The target was a bacterial cupin type-2 domain-containing protein.

Target sequence: MNEVPVGKITGRETRDLINGKSVGSRSISLRITDVLPGALCSPGHVHTECEEVIFILSGQGEIKIGEETFPMKVGDAIHLPTGVPHLIRNTGKETMRMACSFSSNDISRDLKSEEGMNF

Starting minibinder sequence: SLDDDVEEMEEALENGDDPVEAARQALTLFLNFARRENGGGRPVYPLSGYPEALEAFRRAIELVEEAVAEQ

Folding the sequences together gives this model.
């Protein structure tokens, strides 16, 4: 309970550092996502009621936002407005670590999968 | 202004007795900054033109990770 739980999803691991359950946050969440080399963060998804900002802490990859693909490297930040489908992959040989900040205290609320989204 | 927002983020990181709360405040300011940049027109997906705000965001993340590691 006092430890940050590690989530394990195919190709990536997550740690929820800030949310309503962990520290009583009212309006934001922070998740650290470690994407294994070559992994695709499948499926794509969309946040229907919140925004996300992703900051790249280490490694490199790509993000598809709608129909466009953008490179991501250390020091880059990506803003994902509400309702914009996105898909992420690690294009490197090392773990890509992302800080994912959300304008919601519960990341799972209103999250929808965008199946069939590919690079 | 962006300079004022960055200064406020840095002050939140400096003045907190609770590093998790200070980091939460800085992250909130950064999300508000990103929202304002996109509120006047087309979305600004990559935010790479704002190095001082990005550095403050990086520092906030480090503070939270350090606080968790010390538990």
């Amino acid at each position: 309970m006092n430890e940050v739980p590690v989530g394990k999803i195919t190709g990536r691991e997550t740690r929820d550092l800030i949310n309503g359950k962990s520290v009583g946050s009212r309006s934001i969440s922070l998740r650290i996502t470690d994407v294994l080399p070559g992994a695709l963060c499948s499926p794509g998804h969309v946040h229907t009621e919140c925004e996300e900002v992703i900051f790249i802490l280490s490694g490199q990859g790509e993000i598809k936002i709608g129909e466009e693909t953008f490179p991501m490297k250390v020091g880059d930040a990506i803003h994902l407005p509400t309702g914009v489908p996105h898909l992420i992959r690690n294009t490197g040989k090392e773990t890509m670590r992302m800080a994912c900040s959300f304008s919601s205290n519960d990341i799972s609320r209103d999250l929808k999968s965008e199946e069939g989204m590919n690079f | 202004s962006l300079d004022d927002d960055v200064e406020e983020m840095e002050e939140a990181l400096e003045n907190g007795d609770d590093p998790v709360e200070a980091a939460r405040q800085a992250l909130t300011l950064f999300l508000n900054f990103a929202r304002r940049e996109n509120g006047g027109g087309r979305p600004v997906y990559p935010l790479s033109g704002y190095p001082e705000a990005l550095e403050a965001f990086r520092r906030a993340i480090e503070l939270v990770e350090e606080a968790v590691a010390e538990q």

All structures and binding outcomes described here were computed by a predictive model, not measured in a laboratory.

The first variant combined A34N/S48T/V68I. Binder Ala34 had rested against target His79, Ser48 had grazed target Asp76, and Val68 had met target Val4. The predicted outcome for engagement of the target was a loss. The variant could not be placed reliably, and no single substitution could be blamed. The starting design remained the incumbent.

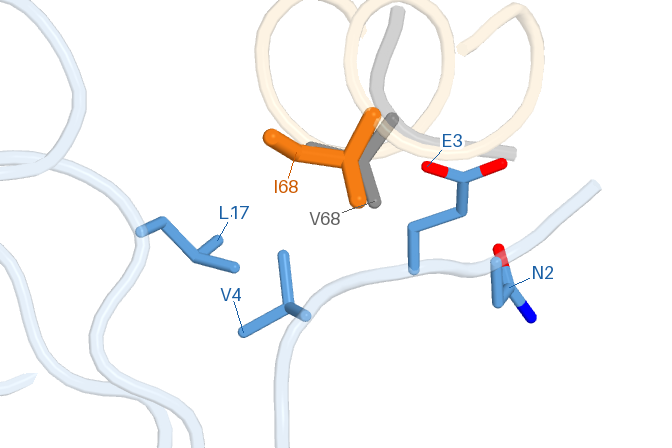
V68I near target Asn2, Glu3, Val4 and Leu17, with the old side chain in gray, the new in orange and target residues in blue. In every panel, a dashed line is a polar contact in that particular model; the discussion ignores those that don't recur across predictions.

L27N replaced a helix 2 leucine that lay against target Ile28 and Leu30. Predicted recognition of the target was essentially intact, and the incumbent was retained. Asn27 kept Ile28, gave up Leu30 and hydrogen-bonded to target Ser101, while binder Glu65 reached target Leu17. The polar bond may have offset the lost hydrophobic contact.

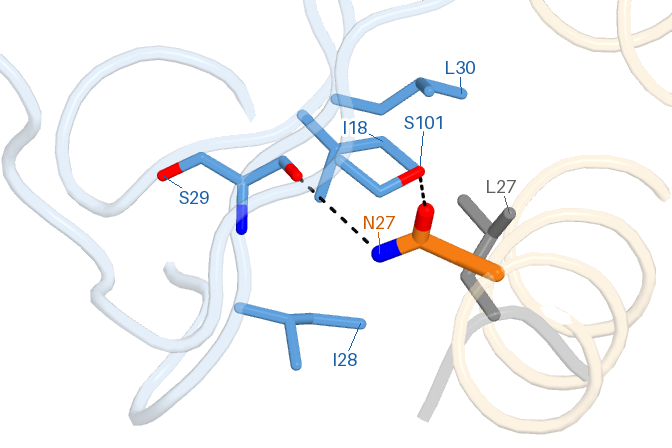
L27N with target Ile18, Ile28, Ser29, Leu30 and Ser101.

V64F enlarged a helix 3 residue that touched target Leu17 and Leu30. Grafting it onto the incumbent loosened the modelled grip on the target. No dependable binding arrangement emerged, possibly because the aromatic ring was too bulky for the space beside these leucines.

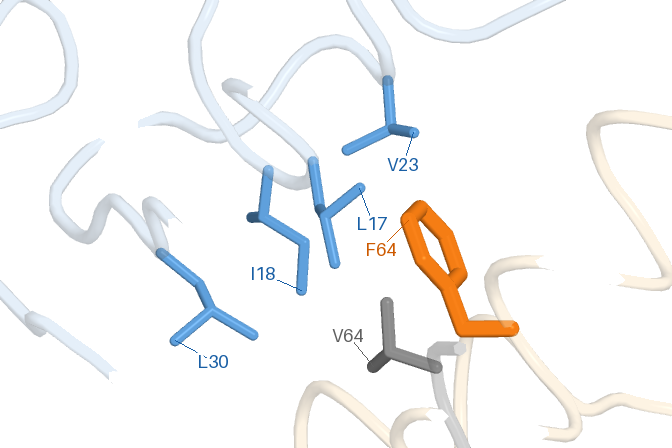
V64F with target Leu17, Ile18, Val23 and Leu30.

E65K reversed the charge of a helix 3 glutamate that formed a salt bridge with target Arg15. The computed result was a loss of engagement, and the binder's position became uncertain. Lysine probably replaced an attraction with repulsion between like charges.

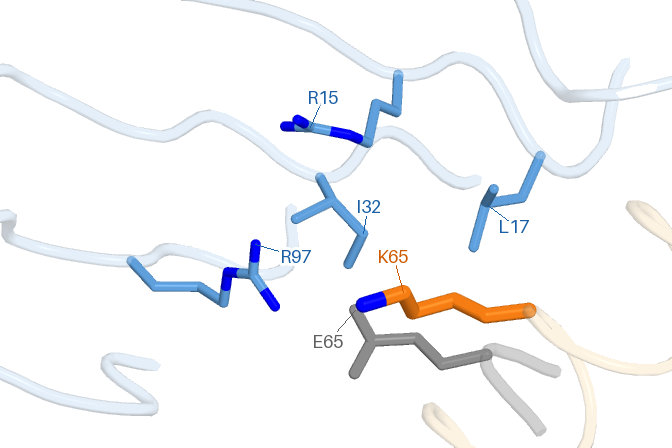
E65K with target Arg15, Leu17, Ile32 and Arg97.

L27M put a flexible side chain in place of the leucine adjoining target Ile28 and Leu30. Recognition was predicted to be about the same, and the incumbent stayed. Met27 preserved both contacts and extended to target Ser101. Together with L27N, this suggested that the position tolerated both polar and nonpolar side chains.

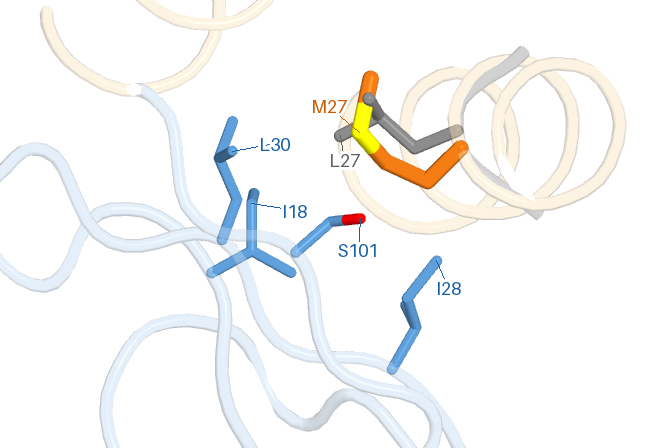
L27M with target Ile18, Ile28, Leu30 and Ser101.

F30R exchanged a helix 2 phenylalanine, which leaned on target Val53, for arginine. The substitution weakened the predicted grip, and the model found no convincing placement. Burying a charge against a hydrophobic strand residue was likely costly.

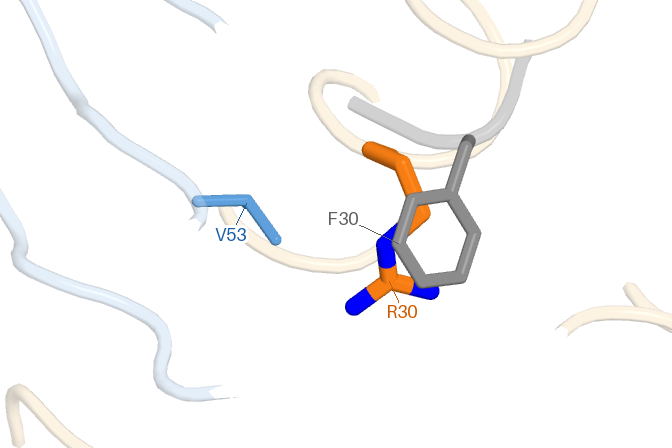
F30R beside target Val53, with the variant laid onto the earlier design's pose.

Y45T altered the binder's strand, where tyrosine had only brushed target Ala77, Ile78 and His79. The modelled outcome for engagement was an improvement, and the variant became the incumbent. Thr45 formed a backbone-to-backbone hydrogen bond with target Ala77. Threonine is compact and favors extended conformations, which may have helped the two strands pair.

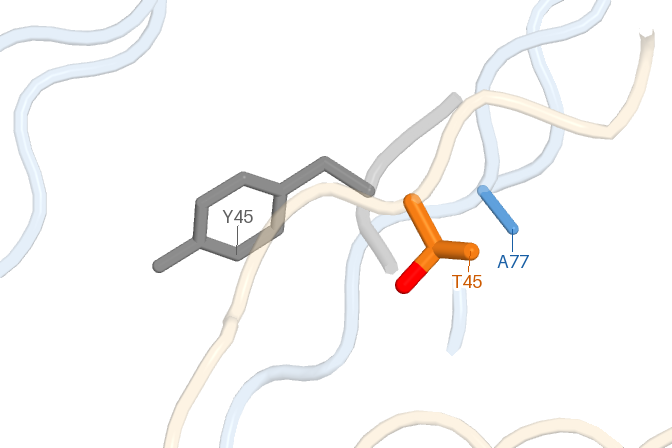
Y45T beside target Ala77, with the old binder laid onto the new pose.

P43T changed the loop proline just before that strand. In the incumbent it contacted target Ile65 and Phe70, and its backbone hydrogen-bonded to that of target His79. Predicted recognition was much poorer, with no reliable docking. The proline ring may have been holding the backbone in a shape suited to strand pairing.

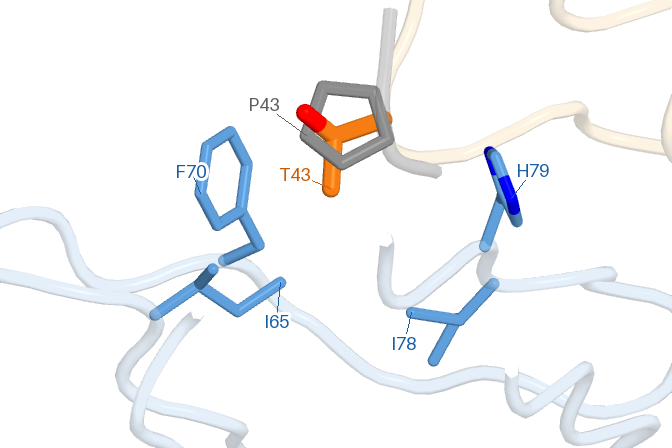
P43T with target Ile65, Phe70, Ile78 and His79.

The next variant carried L47I/I61M/A69S. Binder Leu47 had touched target Phe55 and Ala77 and shared a backbone hydrogen bond with target Gly75. Ile61 had met target Leu30 and Ala99, and Ala69 had skimmed target Asn2. Together, the substitutions greatly loosened the computed grip. The complex was too uncertain to interpret, and their separate effects could not be resolved.

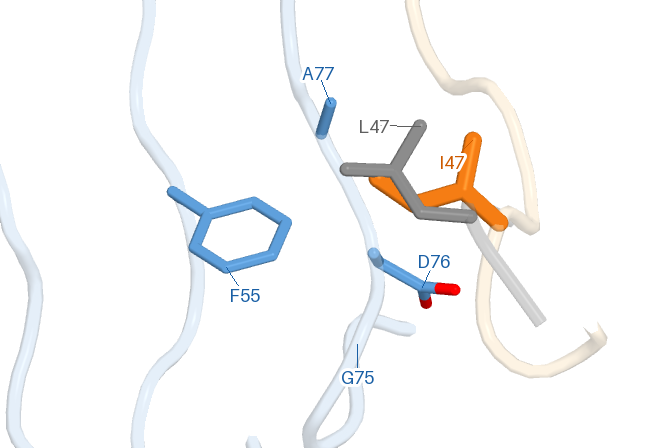
L47I with target Phe55, Gly75, Asp76 and Ala77.

A34S added a hydroxyl to a helix 2 alanine that now sat against target Val53. The predicted consequence for engagement was a loss. Ser34 still touched Val53, but binder Ile61 parted from target Ala99. A polar group may have suited this hydrophobic spot poorly, and serine is also less favorable in a helix.

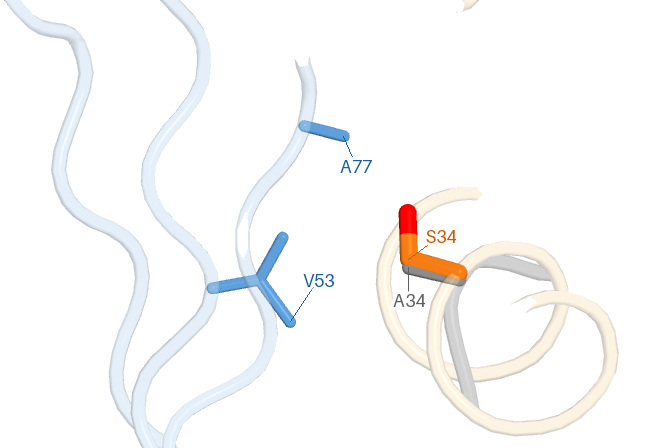
A34S with target Val53 and Ala77.

A23L/L31I/V64A involved two binder helices. Ala23 had made no consistent target contact, Leu31 had touched target Val53 and Ser103, and Val64 had touched target Leu17, Ile18 and Leu30. Modelled recognition was far better, and this variant became the incumbent. Leu23 settled among target Ile18, Ile28, Leu30 and Ser101, Ile31 moved to target His79, and Ala64 kept Leu17 and Ile18. Binder Arg24 gained a hydrogen bond to target Ser27, and binder Val20 shifted from target Val23 to Ser25 and Ile28. Leucine may have filled a hydrophobic hollow while the smaller Ala64 made room, although no substitution was tested alone.

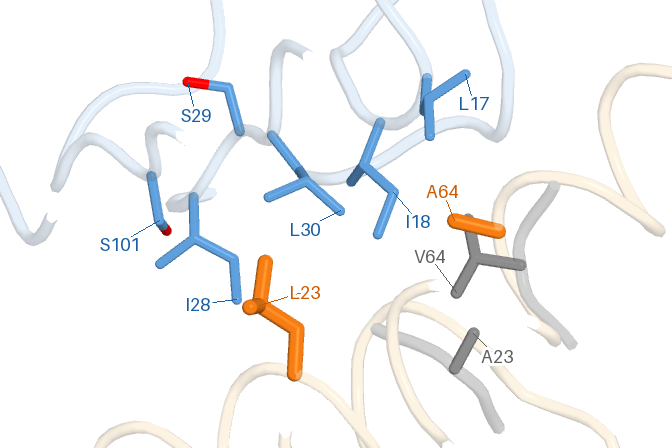
V64A and A23L with target Leu17, Ile18, Ile28, Ser29, Leu30 and Ser101.

V44W placed a large aromatic group on the binder's strand, where valine contacted target Phe70, Asp76 and Ile78. Grafting it onto the incumbent sharply loosened the predicted grip. Trp44 reached target Ile65, Phe70, Pro81 and Val84, but binder Pro43 lost Ile65 and Phe70, and binder Leu23 lost target Ser101. The indole appeared to take over the proline's site, disturbing the existing fit.

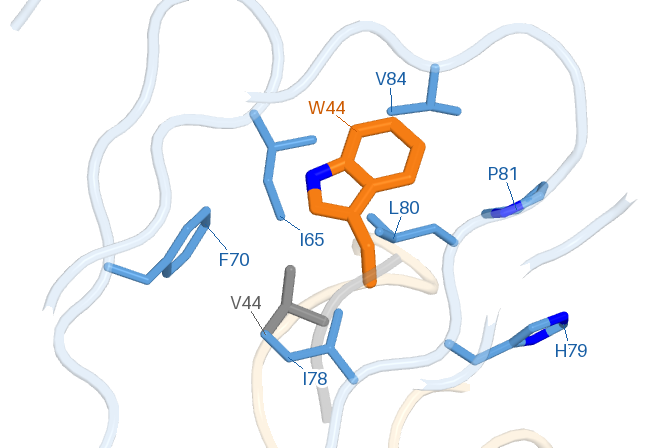
V44W with target Ile65, Phe70, Ile78, His79, Leu80, Pro81 and Val84, with the old binder laid onto the new pose.

I61M was then tried alone, at a helix 3 position that now touched target Phe55, Leu57 and Ala99. The computed outcome was a large loss of engagement. Met61 turned instead to target Leu30 and Ile32, and binder Phe30 exchanged target Val53 and Ala77 for Phe55. The branched isoleucine probably fitted its site in a way the longer, flexible chain could not. This substitution might also have contributed to the earlier L47I/I61M/A69S result.

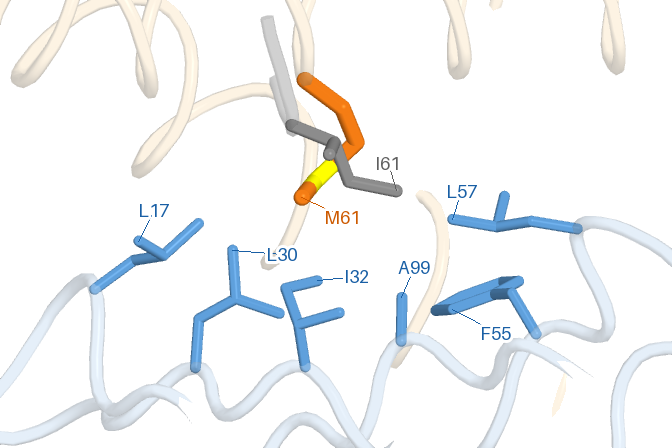
I61M with target Leu17, Leu30, Ile32, Phe55, Leu57 and Ala99.

L47E introduced a charge at the loop leucine that lay on target Phe55 and Ala77 and bonded through its backbone to target Gly75. Predicted recognition was far poorer. Glu47 lost these contacts and merely grazed target Lys73, and the backbone bond between binder Pro43 and target His79 disappeared. A new salt bridge from binder Arg42 to target Glu68 did not compensate. Leucine had probably anchored this end of the paired segment on a hydrophobic surface.

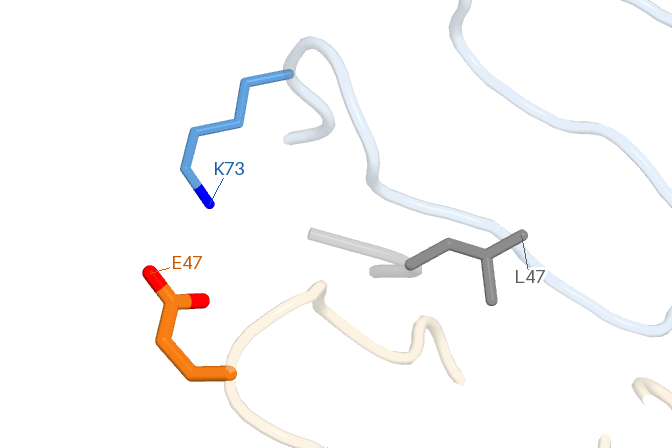
L47E beside target Lys73, with the old binder laid onto the new pose.

P43L offered a hydrophobic replacement for the proline that met target Ile65, Phe70 and His79. It markedly weakened the modelled grip. Leu43 nevertheless kept these contacts, including the backbone bond, and added target Pro81. Elsewhere, binder Leu23, Phe30 and Ile61 lost target Ser101, Ile78 and Phe55, respectively. As with P43T, the result pointed to a role for proline's rigid shape beyond simple hydrophobic contact.

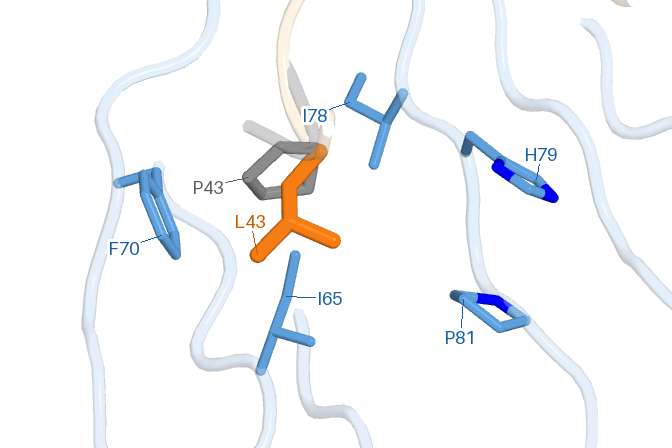
P43L with target Ile65, Phe70, Ile78, His79 and Pro81.

N38H changed a binder loop residue that had no persistent target contact in the incumbent. The predicted effect on engagement was an improvement, and the variant became the incumbent. His38 made no lasting contact either, so the contacts did not explain the gain.

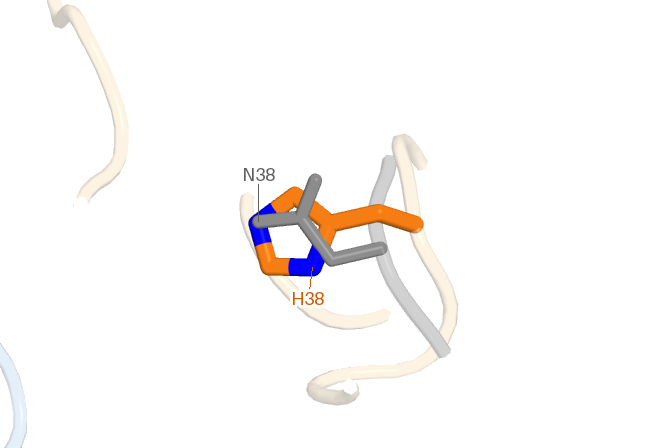
N38H, with no target residue close enough to be drawn.

R24E reversed the charge of a helix 2 arginine that hydrogen-bonded to target Ser27 and lay along target Ile28. Computed recognition was poorer. Glu24 kept Ile28 and bonded instead to target Ser25 and the backbone of target Arg26. Binder Leu23 lost target Ile28 and Leu30, which binder Leu27 picked up. The new bonds may have shifted the helix and drawn Leu23 from its hollow.

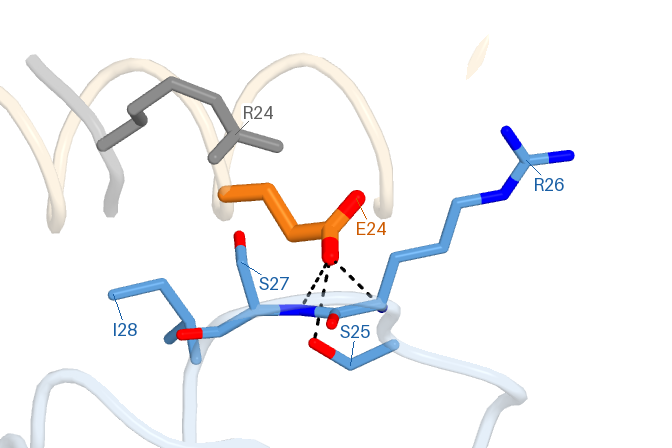
R24E with target Ser25, Arg26, Ser27 and Ile28, with the old binder laid onto the new pose.

F57A removed a helix 3 aromatic ring that contacted target Val53 and Phe55. The substitution severely loosened the predicted grip. Ala57 retained only Phe55. Binder Phe30, Ile31 and Ala34 made new contacts in the Val53/Phe55 patch, while binder Val20 and Leu23 lost target Ile28. Helix 2 probably moved toward the resulting cavity at the expense of its other contacts.

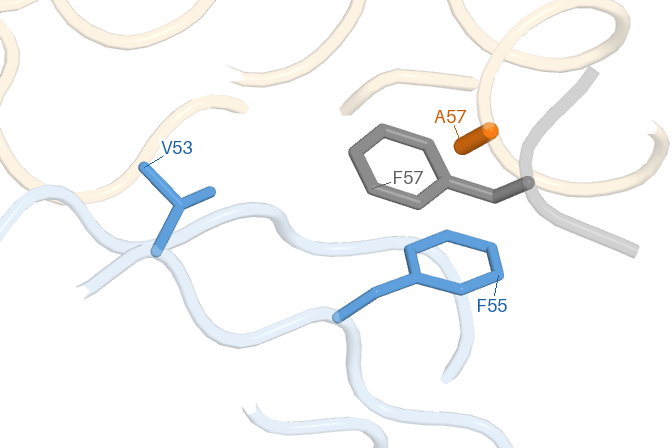
F57A with target Val53 and Phe55.

The best design overall was the incumbent carrying A23L/L31I/N38H/Y45T/V64A. It was predicted to bind far better than the starting design, with a confidently modelled interface.

Final sequence: SLDDDVEEMEEALENGDDPVEALRQALTLFINFARREHGGGRPVTPLSGYPEALEAFRRAIELAEEAVAEQ

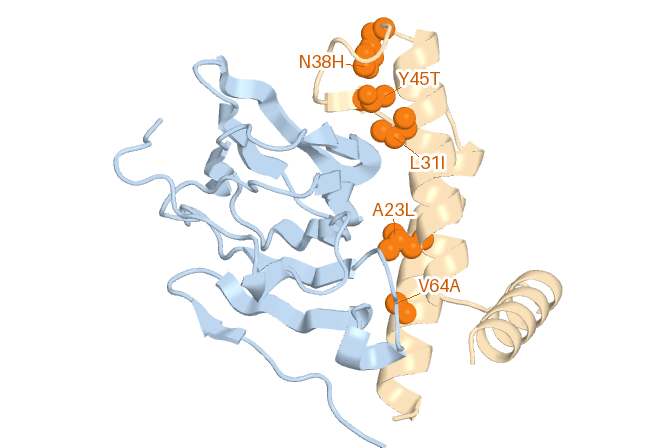
The final complex, with the target in pale blue, the binder in pale orange and side chains that differ from the start as orange spheres.

The predictions favored a binder that covered the target's hydrophobic strand residues with well-fitted side chains. Binder Phe30 and Phe57 supplied aromatic rings at target Val53 and neighboring residues, and Ile61 supplied a branched chain at target Phe55, Leu57 and Ala99. Leucine at binder position 23, beside target Ile18, Ile28 and Leu30, was favored in combination with Ile31 and a small Ala64.

The predictions also favored backbone pairing along target Gly75 to His79, supported by the binder's rigid Pro43, compact Val44 and Thr45, and hydrophobic Leu47. At the margins they preferred acidic Glu65 opposite target Arg15, and Arg24 at target Ser27. Binder position 27 was tolerant, and His38 was preferred for no evident reason.

The changes to avoid, on these predictions, were charges at binder positions 30 and 47, a hydroxyl at 34, large rings at 44 and 64, charge reversal at 24 or 65, methionine at 61, and removal of Pro43 or the Phe57 ring. New local contacts were generally not favored when they displaced established ones elsewhere.